A phenylalanine projecting from a helix into the antibody's CDR-H2 loop is the landmark of this site on a polymerase nucleotidyl transferase domain-containing protein from Cyanophyceae. The binder is an antibody Fv, numbered sequentially along each chain.

Target sequence: MRKLDALKLVKSHQEELQKLGVKSLNLFGSVARDQANSQSDVDILVELDESIGFFDFFRIKHYLEDLFQCPVDLGTVDALKEHLRQPILEEAIHVF

Starting design: VH: QVQLVESGPGLVQPSQSLSITCTVSGFSLTDYDVHWVRQSPGKGLEWLGVIDYKGEISYNAAFISRLSITKDNSKSQVFFKMNSLQPNDTAVYYCDRDNLGEFRMDYWGQGTLVTVSA VL: DVLMTQSPLSLPVSLGDQASISCRSSQTLGPLTAAAFFEWYLQKPGQSPKLLIYKGSKRYYGVPDRFSGSGSGTDFTLKISRVEAEDLGVYYCFQPFDGSATFGGGTKLEIK

Predicted structure:
């Protein structure tokens, strides 16, 4: 998926993602570098509302996978190891 | 104080159904998810399913054909039913609380032993 | 089916030693997703399991800082920097997957 296409898809669905409990969303990895191919996963880093349940995390993952029509590697900022946060966030594209 | 207490039959005959009631206190079932886990010598810990704060359910795929999880928020009770028990279903059955839905089972009941006679 | 394989199955140590327990899954949700939900539990003799580590590396309330979790993807590790007598028991790793959740087989920590 091209970087600009990924940005447009996420941005046009921002309200629905926020209703699912997504406070912020960042793209990174091969899509963020505009180097993705047809077999690439979409790497996504989110901040979530503290009150979302188990189903809500997998609902967000499945919603994004349906949106992109490819696998999504979904993570949270607070689950990242301290030494990995800055390098990933420097590469990331903050969508919202 | 947060507490979960499992109440079950102790002994079940083969092919019969198991019913366990989890009574909770110190929190509301409208604010937290409740998971079911069992522990047996042969299989260790097995996650069985969850009923979330909204009442939505997910079952372990291996058990989905014979499990039913429901709850009554006003009674602070979660109900676990499993059909067609066999001797290898002998285990300690736990209910446990998920702390704000991040799959963190932070409080567990003491467990109830269920023995399926041979 | 997802398998969570812990090693070692039994870990005898002296008090004050470092202990290391590994957990390997047969599948991953992806490096980030796996870490977001990866957990460690301790079951002391005669007790219910208790949460130690969540989100791969975060200590639950009251868990001493001698416990640390690490890993990503399919490979996760729990370390105890200085084993104490109260650390005896069986350690379980845990991760949810779509349509299931799986515990590891357990690692028994034993004091010599």

That phenylalanine is target F55, which shares its helix with F54, F57 and F58. The light chain meets this aromatic patch and the neighboring target strand from D73 to T76. All structures and outcomes here come from comparing computed models, and none is measured. Each mutant is judged against the baseline, the best design so far.

## Heavy-chain D52N

Heavy-chain D52, in CDR-H2, rests against target F55. With D52N, the design is about as likely to bind, by the model. Asparagine keeps the same contact, suggesting that the charge matters little here. The baseline stays.

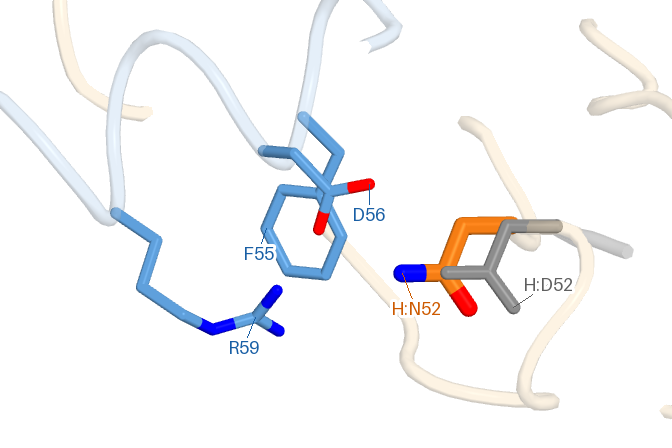
Heavy-chain D52N near target F55, D56 and R59, with the old side chain gray, the new one orange and target residues blue. Throughout, dashed lines are the polar contacts of just the one model drawn; the text counts only contacts that most of the models share.

## Heavy-chain G101A, light-chain L32R

Heavy-chain G101, in CDR-H3, shares a backbone hydrogen bond with target F54. Light-chain L32, in CDR-L1, lies against target F28, D73 and G75, and its backbone bonds to D73. The model rates G101A/L32R far less likely to bind, and it is dropped. No reliable placement emerges, so either crowding at the glycine or a bulky charge in place of the leucine could be responsible.

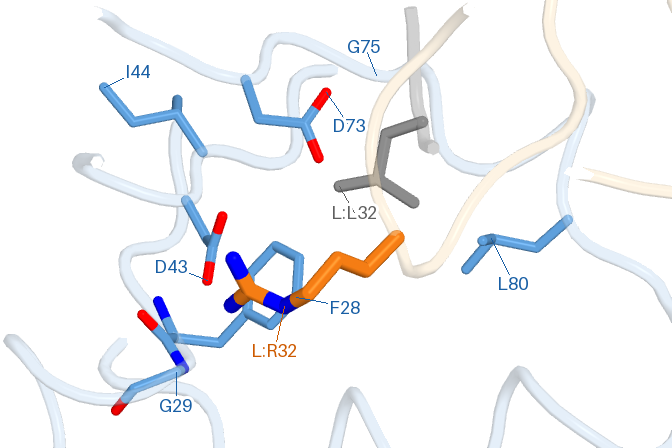
Light-chain L32R, laid onto the baseline's pose, near target F28, D43, D73 and G75.

## Heavy-chain Y53F

Heavy-chain Y53, in CDR-H2, grazes target S51, G53 and D56. Removing its hydroxyl through Y53F leaves the predicted chance of binding about level, and the baseline stands. Phenylalanine finds no lasting contact, while several light-chain contacts rearrange. The hydroxyl seems dispensable in this design.

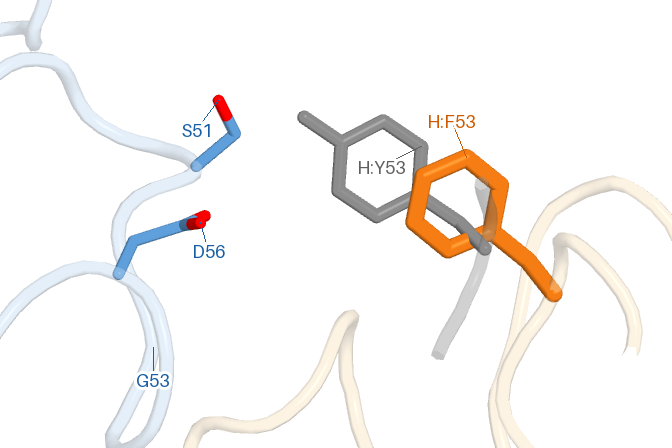
Heavy-chain Y53F beside target S51, G53 and D56.

## Heavy-chain Y53Q, light-chain P31A

This mutant replaces the same tyrosine along with light-chain P31, a CDR-L1 residue that skims target D73. By the model, Y53Q/P31A is about as likely to bind as the baseline, which is retained. The glutamine hydrogen-bonds to the backbone of target S51, and the alanine's backbone to target D73. These bonds may only repay the cost of displacing water.

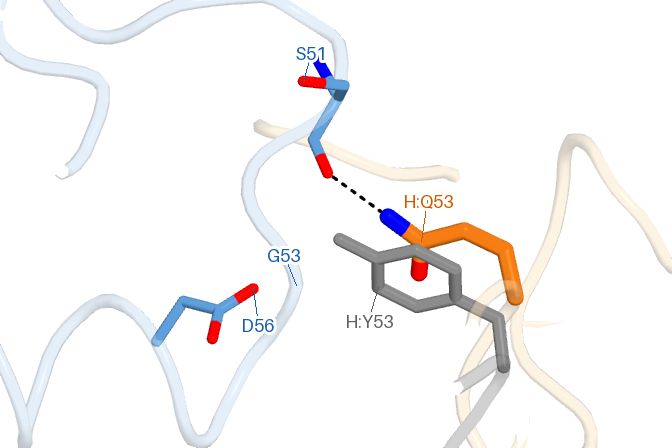
Heavy-chain Y53Q beside target S51, G53 and D56.

## Heavy-chain D33I

Heavy-chain D33, in CDR-H1, has only glancing contact with target G53 and F54. D33I makes binding less likely in the model and is set aside. The complex cannot be placed with confidence, so contacts offer no explanation. A branched, nonpolar side chain may fit poorly beside the target backbone.

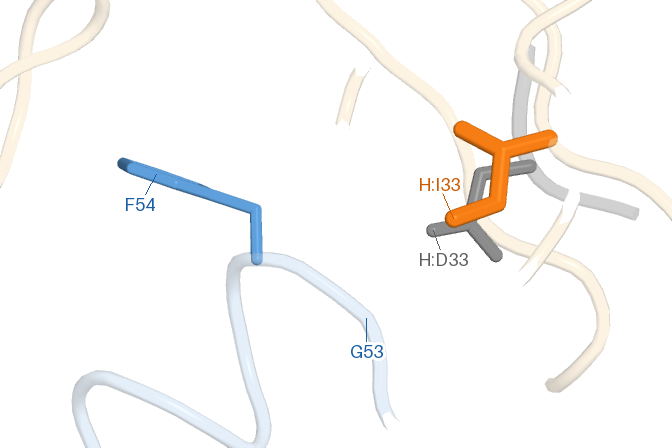
Heavy-chain D33I near target G53 and F54.

## Heavy-chain Y53F, light-chain D98K

Heavy-chain Y53 lies at the edge of target S51, G53 and D56, while light-chain D98, in CDR-L3, touches and hydrogen-bonds to target H62. Y53F/D98K is predicted to be much less likely to bind and is discarded. Its placement is uncertain. Since Y53F alone is neutral, suspicion falls on the lysine, which reverses the charge and cannot accept a hydrogen bond from histidine.

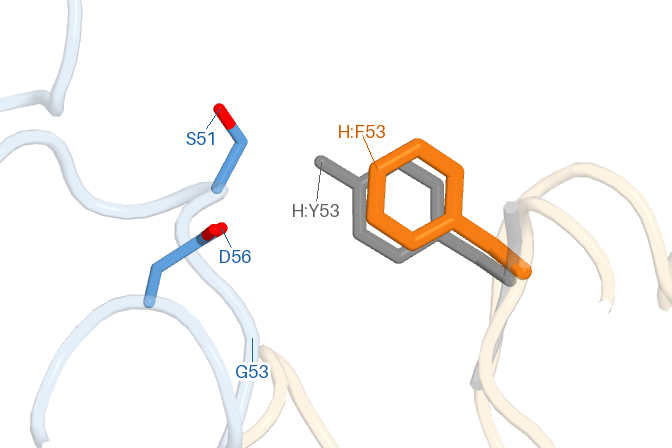
Heavy-chain Y53F, laid onto the baseline's pose, with target S51, G53 and D56.

## Heavy-chain I57T/S58A

In CDR-H2, heavy-chain I57 brushes target F55, and heavy-chain S58 sits against that ring. The model finds I57T/S58A about equally likely to bind, so the baseline holds. Threonine remains peripheral and alanine keeps the serine's contact, consistent with the flat result.

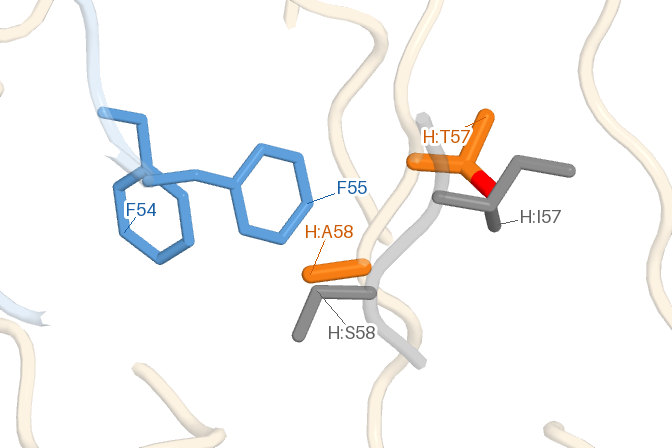
Heavy-chain I57T/S58A with target F54 and F55.

## Heavy-chain S58A

Here S58A alone replaces the heavy-chain serine next to target F55. This mutant is more likely to bind, by the model, and becomes the baseline. Alanine still meets F55, and heavy-chain Y53 now settles against target G53. A methyl group probably suits the aromatic ring better than a hydroxyl does, and I57T appears to mask that benefit in the preceding pair.

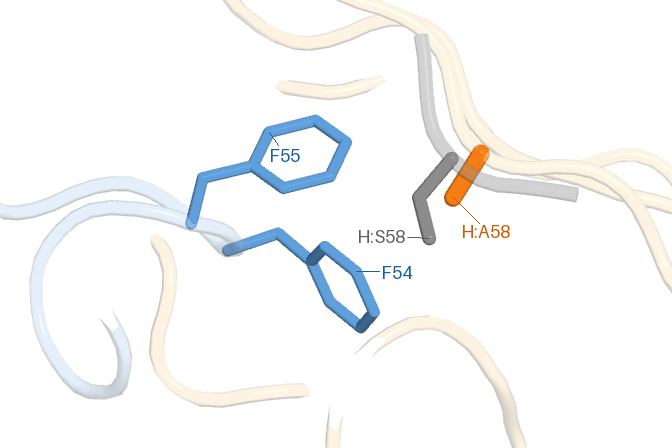
Heavy-chain S58A with target F54 and F55.

## Heavy-chain Y53Q, light-chain T33R

Heavy-chain Y53 now touches target G53 and hydrogen-bonds to target D56. Light-chain T33, in CDR-L1, leans on target F57 and hydrogen-bonds to the target strand at D73 and L74. With Y53Q/T33R, predicted binding becomes far less likely, and neither replacement is kept. The model settles on no dependable arrangement. Y53Q is tolerated in an earlier pair, so arginine crowding the strand is the likelier cause, though it is not isolated.

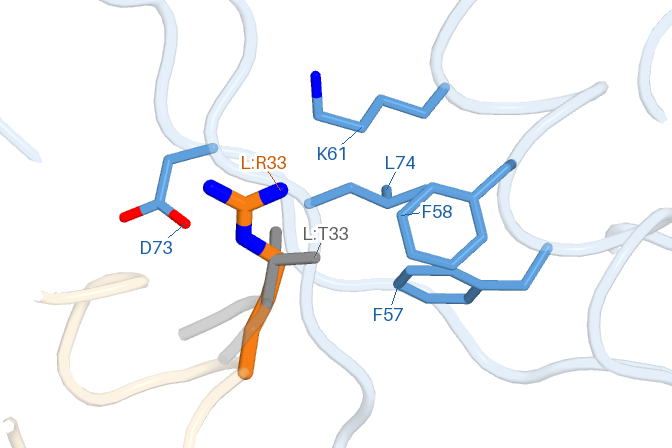
Light-chain T33R among target F57, F58, K61, D73 and L74.

## Light-chain D98M

Light-chain D98 lies against target F58 and hydrogen-bonds to target H62. D98M is far less likely to bind, by the model, and is rejected. As with lysine here, no trustworthy pose results. Both outcomes suggest a need for a short, acidic hydrogen-bond acceptor facing the histidine.

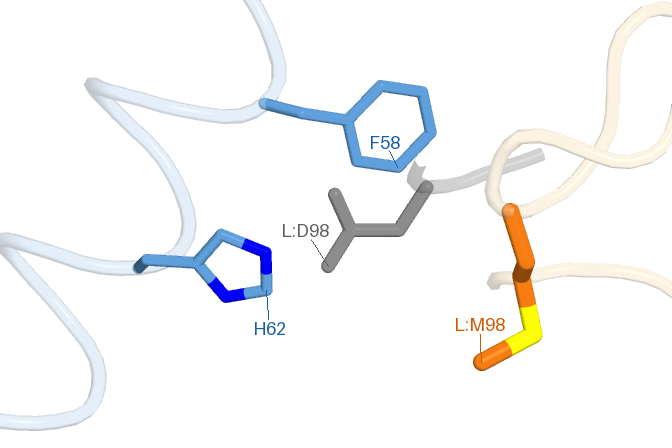
Light-chain D98M beside target F58 and H62.

## Light-chain T33L/K55N

Light-chain T33 contacts target F57, D73 and L74. Light-chain K55, in CDR-L2, touches target A79 and forms a salt bridge with target D78. T33L/K55N lowers the modelled likelihood of binding and is not carried forward. Leucine still meets F57 but loses the strand hydrogen bonds, and asparagine holds no stable contact. The pose shifts, costing heavy-chain contacts with target G53 and F54. The lost polar pairing at either position could explain the decline.

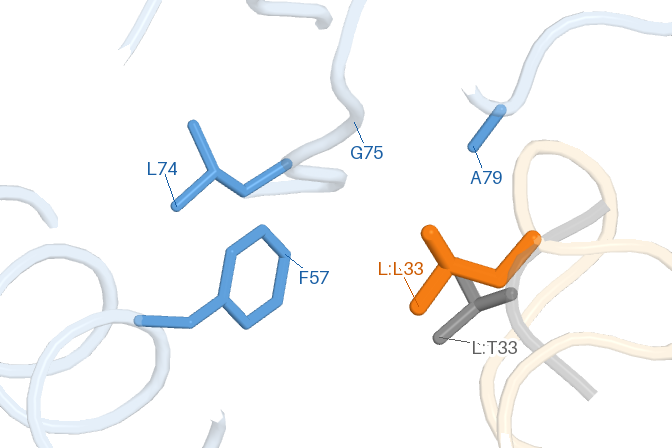
Light-chain T33L with target F57, L74, G75 and A79, the old binder laid onto the new pose.

## Heavy-chain D52S, light-chain A36L

Heavy-chain D52 flanks target F55, while light-chain A36, in CDR-L1, only just reaches target A79. The model judges D52S/A36L more likely to bind, and both replacements enter the baseline. Serine keeps the F55 contact, and leucine extends to target F57 and T76. In CDR-H3, heavy-chain F103 moves from target F54 to I52 and G53. Leucine filling spare room is a plausible reason, but neither replacement is tested alone.

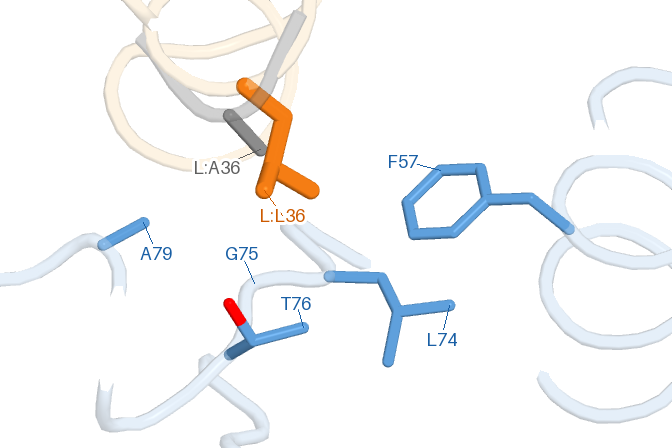
Light-chain A36L near target F57, T76 and A79.

## Heavy-chain Y53N

In this baseline, heavy-chain Y53 lies along target D56 and hydrogen-bonds to it and to the backbone of target S51. Y53N leaves the design less likely to bind, by the model, so tyrosine stays. Asparagine scarcely reaches S51, and heavy-chain F103 trades target I52 for F54. Phenylalanine and glutamine are tolerated on the starting design, so asparagine may be too short, or the position may matter more now.

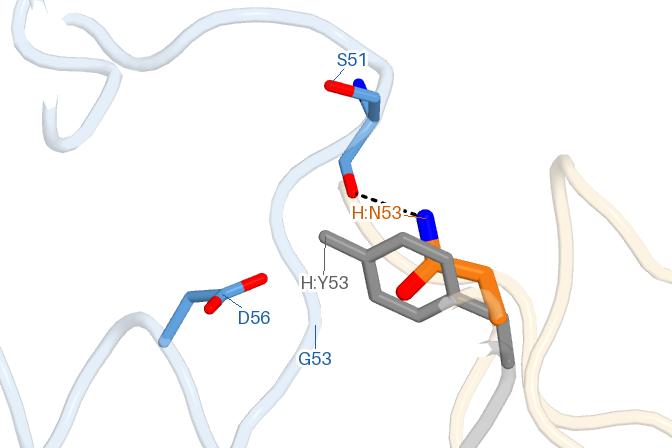
Heavy-chain Y53N beside target S51, G53 and D56.

## Light-chain L32R

Light-chain L32 nestles against target L45 and D73, its backbone bonded to the latter. On its own, L32R makes binding far less likely in the model and is dropped. Arginine keeps the backbone bond, touches target F28 and forms salt bridges with target D43 and D73. However, heavy-chain F103 leaves target I52, G53 and F57 for F54. The salt bridges apparently cannot offset that rearrangement and the cost of putting a charge on a partly hydrophobic surface.

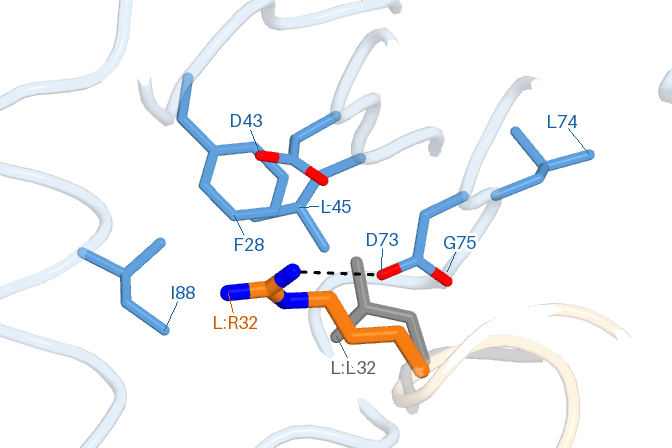
Light-chain L32R among target F28, D43, L45 and D73.

## Light-chain P31N/L32R

Light-chain P31 is in marginal contact with target D73, next to light-chain L32 on target L45 and D73. By the model, P31N/L32R is much less likely to bind, and the baseline is unchanged. Asparagine stays marginal, arginine pairs with D73, and heavy-chain F103 again loses target I52, G53 and F57. The neighboring replacement does not appear to rescue the arginine.

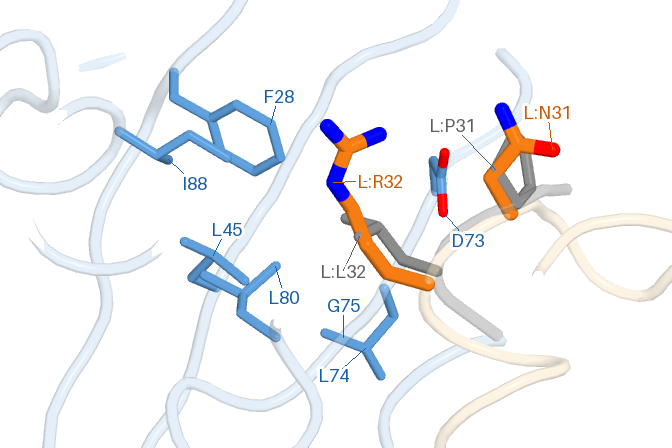
Light-chain P31N/L32R with target F28, L45, D73 and L74.

## Light-chain L29Q/P96G

Light-chain L29, in CDR-L1, grazes target F58, K61 and D73, and light-chain P96, in CDR-L3, rests on target F54. L29Q/P96G is far more likely to bind, by the model, and becomes the baseline.

The new residues' own contacts do not explain this, since glutamine only skims F58 and glycine hardly meets F54. Elsewhere, light-chain F37 gains target F54 and light-chain S57 gains target K81, while light-chain T33 loses its side-chain bond to target D73. Removing the proline may let the loops settle around the helix, or glutamine may suit an exposed spot. The two effects cannot be separated.

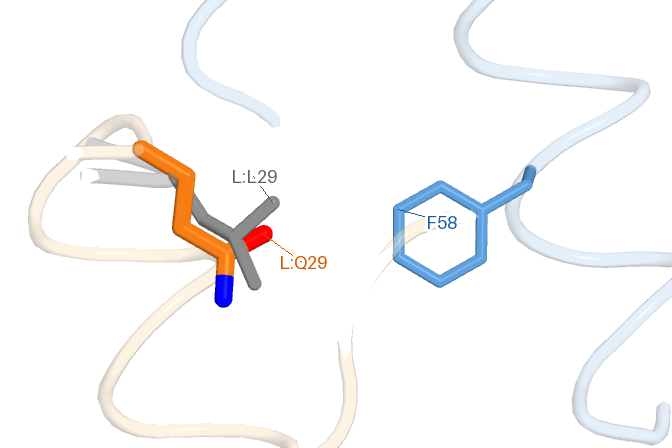
Light-chain L29Q near target F58.

## Light-chain T33S/F37L

Light-chain T33 touches target F57, F58 and K61 and bonds to the strand, while light-chain F37, also in CDR-L1, spans target F54, F57 and F58. The predicted likelihood of binding holds about steady with T33S/F37L, which is not adopted. Serine preserves the strand bonds and the F57 contact. Leucine retains only F58, but heavy-chain F103 picks up F54. The preserved bonds and this repacking may make up for the smaller side chains.

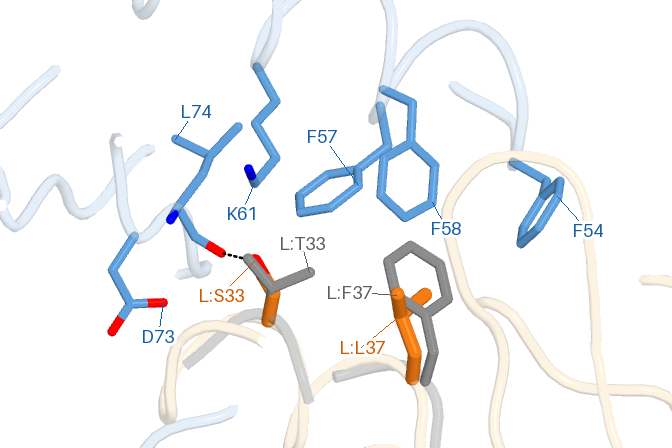
Light-chain T33S/F37L with target F54, F57, F58, D73 and L74.

## Light-chain L32F

Light-chain L32 now covers target F28, L45, D73, L74 and G75. L32F is about as likely to bind, by the model, so leucine remains. Phenylalanine keeps the backbone bond to D73 and most of the packing, exchanging target L74 for L80. Set beside arginine, this suggests that the position accepts bulk if it is nonpolar.

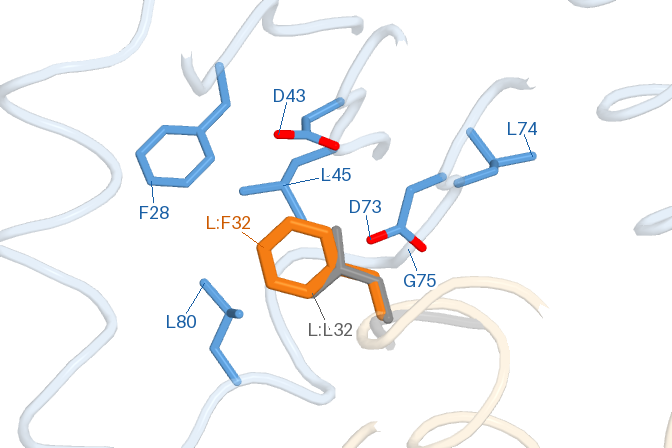
Light-chain L32F among target F28, L45, D73, G75 and L80.

## The resulting design

The best design carries heavy-chain D52S/S58A and light-chain L29Q/A36L/P96G. The model places it confidently and rates it far more likely to bind than the starting design.

Final design: VH: QVQLVESGPGLVQPSQSLSITCTVSGFSLTDYDVHWVRQSPGKGLEWLGVISYKGEIAYNAAFISRLSITKDNSKSQVFFKMNSLQPNDTAVYYCDRDNLGEFRMDYWGQGTLVTVSA VL: DVLMTQSPLSLPVSLGDQASISCRSSQTQGPLTAALFFEWYLQKPGQSPKLLIYKGSKRYYGVPDRFSGSGSGTDFTLKISRVEAEDLGVYYCFQGFDGSATFGGGTKLEIK

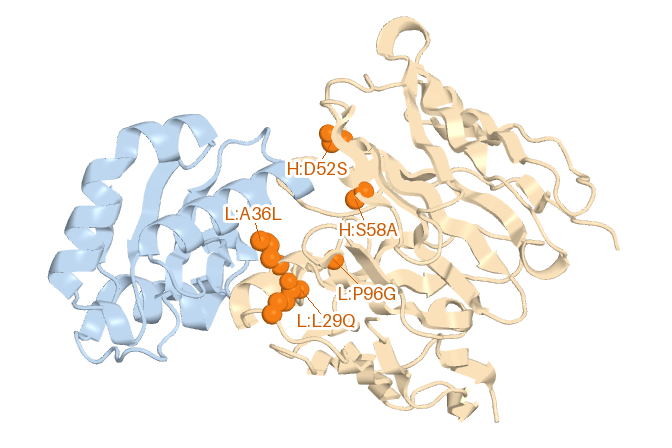
The whole final complex, with the target pale blue, the binder pale orange and side chains that differ from the start as orange spheres.

## What this target wants

The predictions favor close, mostly nonpolar cover for the target's phenylalanines. Target F55 is flanked by heavy-chain V50, S52, E56 and A58, with alanine preferred to serine at position 58. Heavy-chain F103 and light-chain L36 and F37 gather around target F57. Light-chain Q29 and G96 are favored as a pair, as are heavy-chain S52 and light-chain L36.

Along the target strand, the model favors a hydrophobic residue at light-chain 32 and a small hydroxyl-bearing one at light-chain 33, preserving the backbone bonds to target D73 and L74. It also favors keeping light-chain D98 opposite target H62, heavy-chain Y53 near target S51 and D56, and, less certainly, light-chain K55 opposite target D78.

The predictions argue against arginine at light-chain 32 and probably 33, methionine or lysine at light-chain 98, isoleucine at heavy-chain 33 and asparagine at heavy-chain 53. Although target D43 and D73 invite a positive charge, the model prefers nonpolar packing beside them to new salt bridges.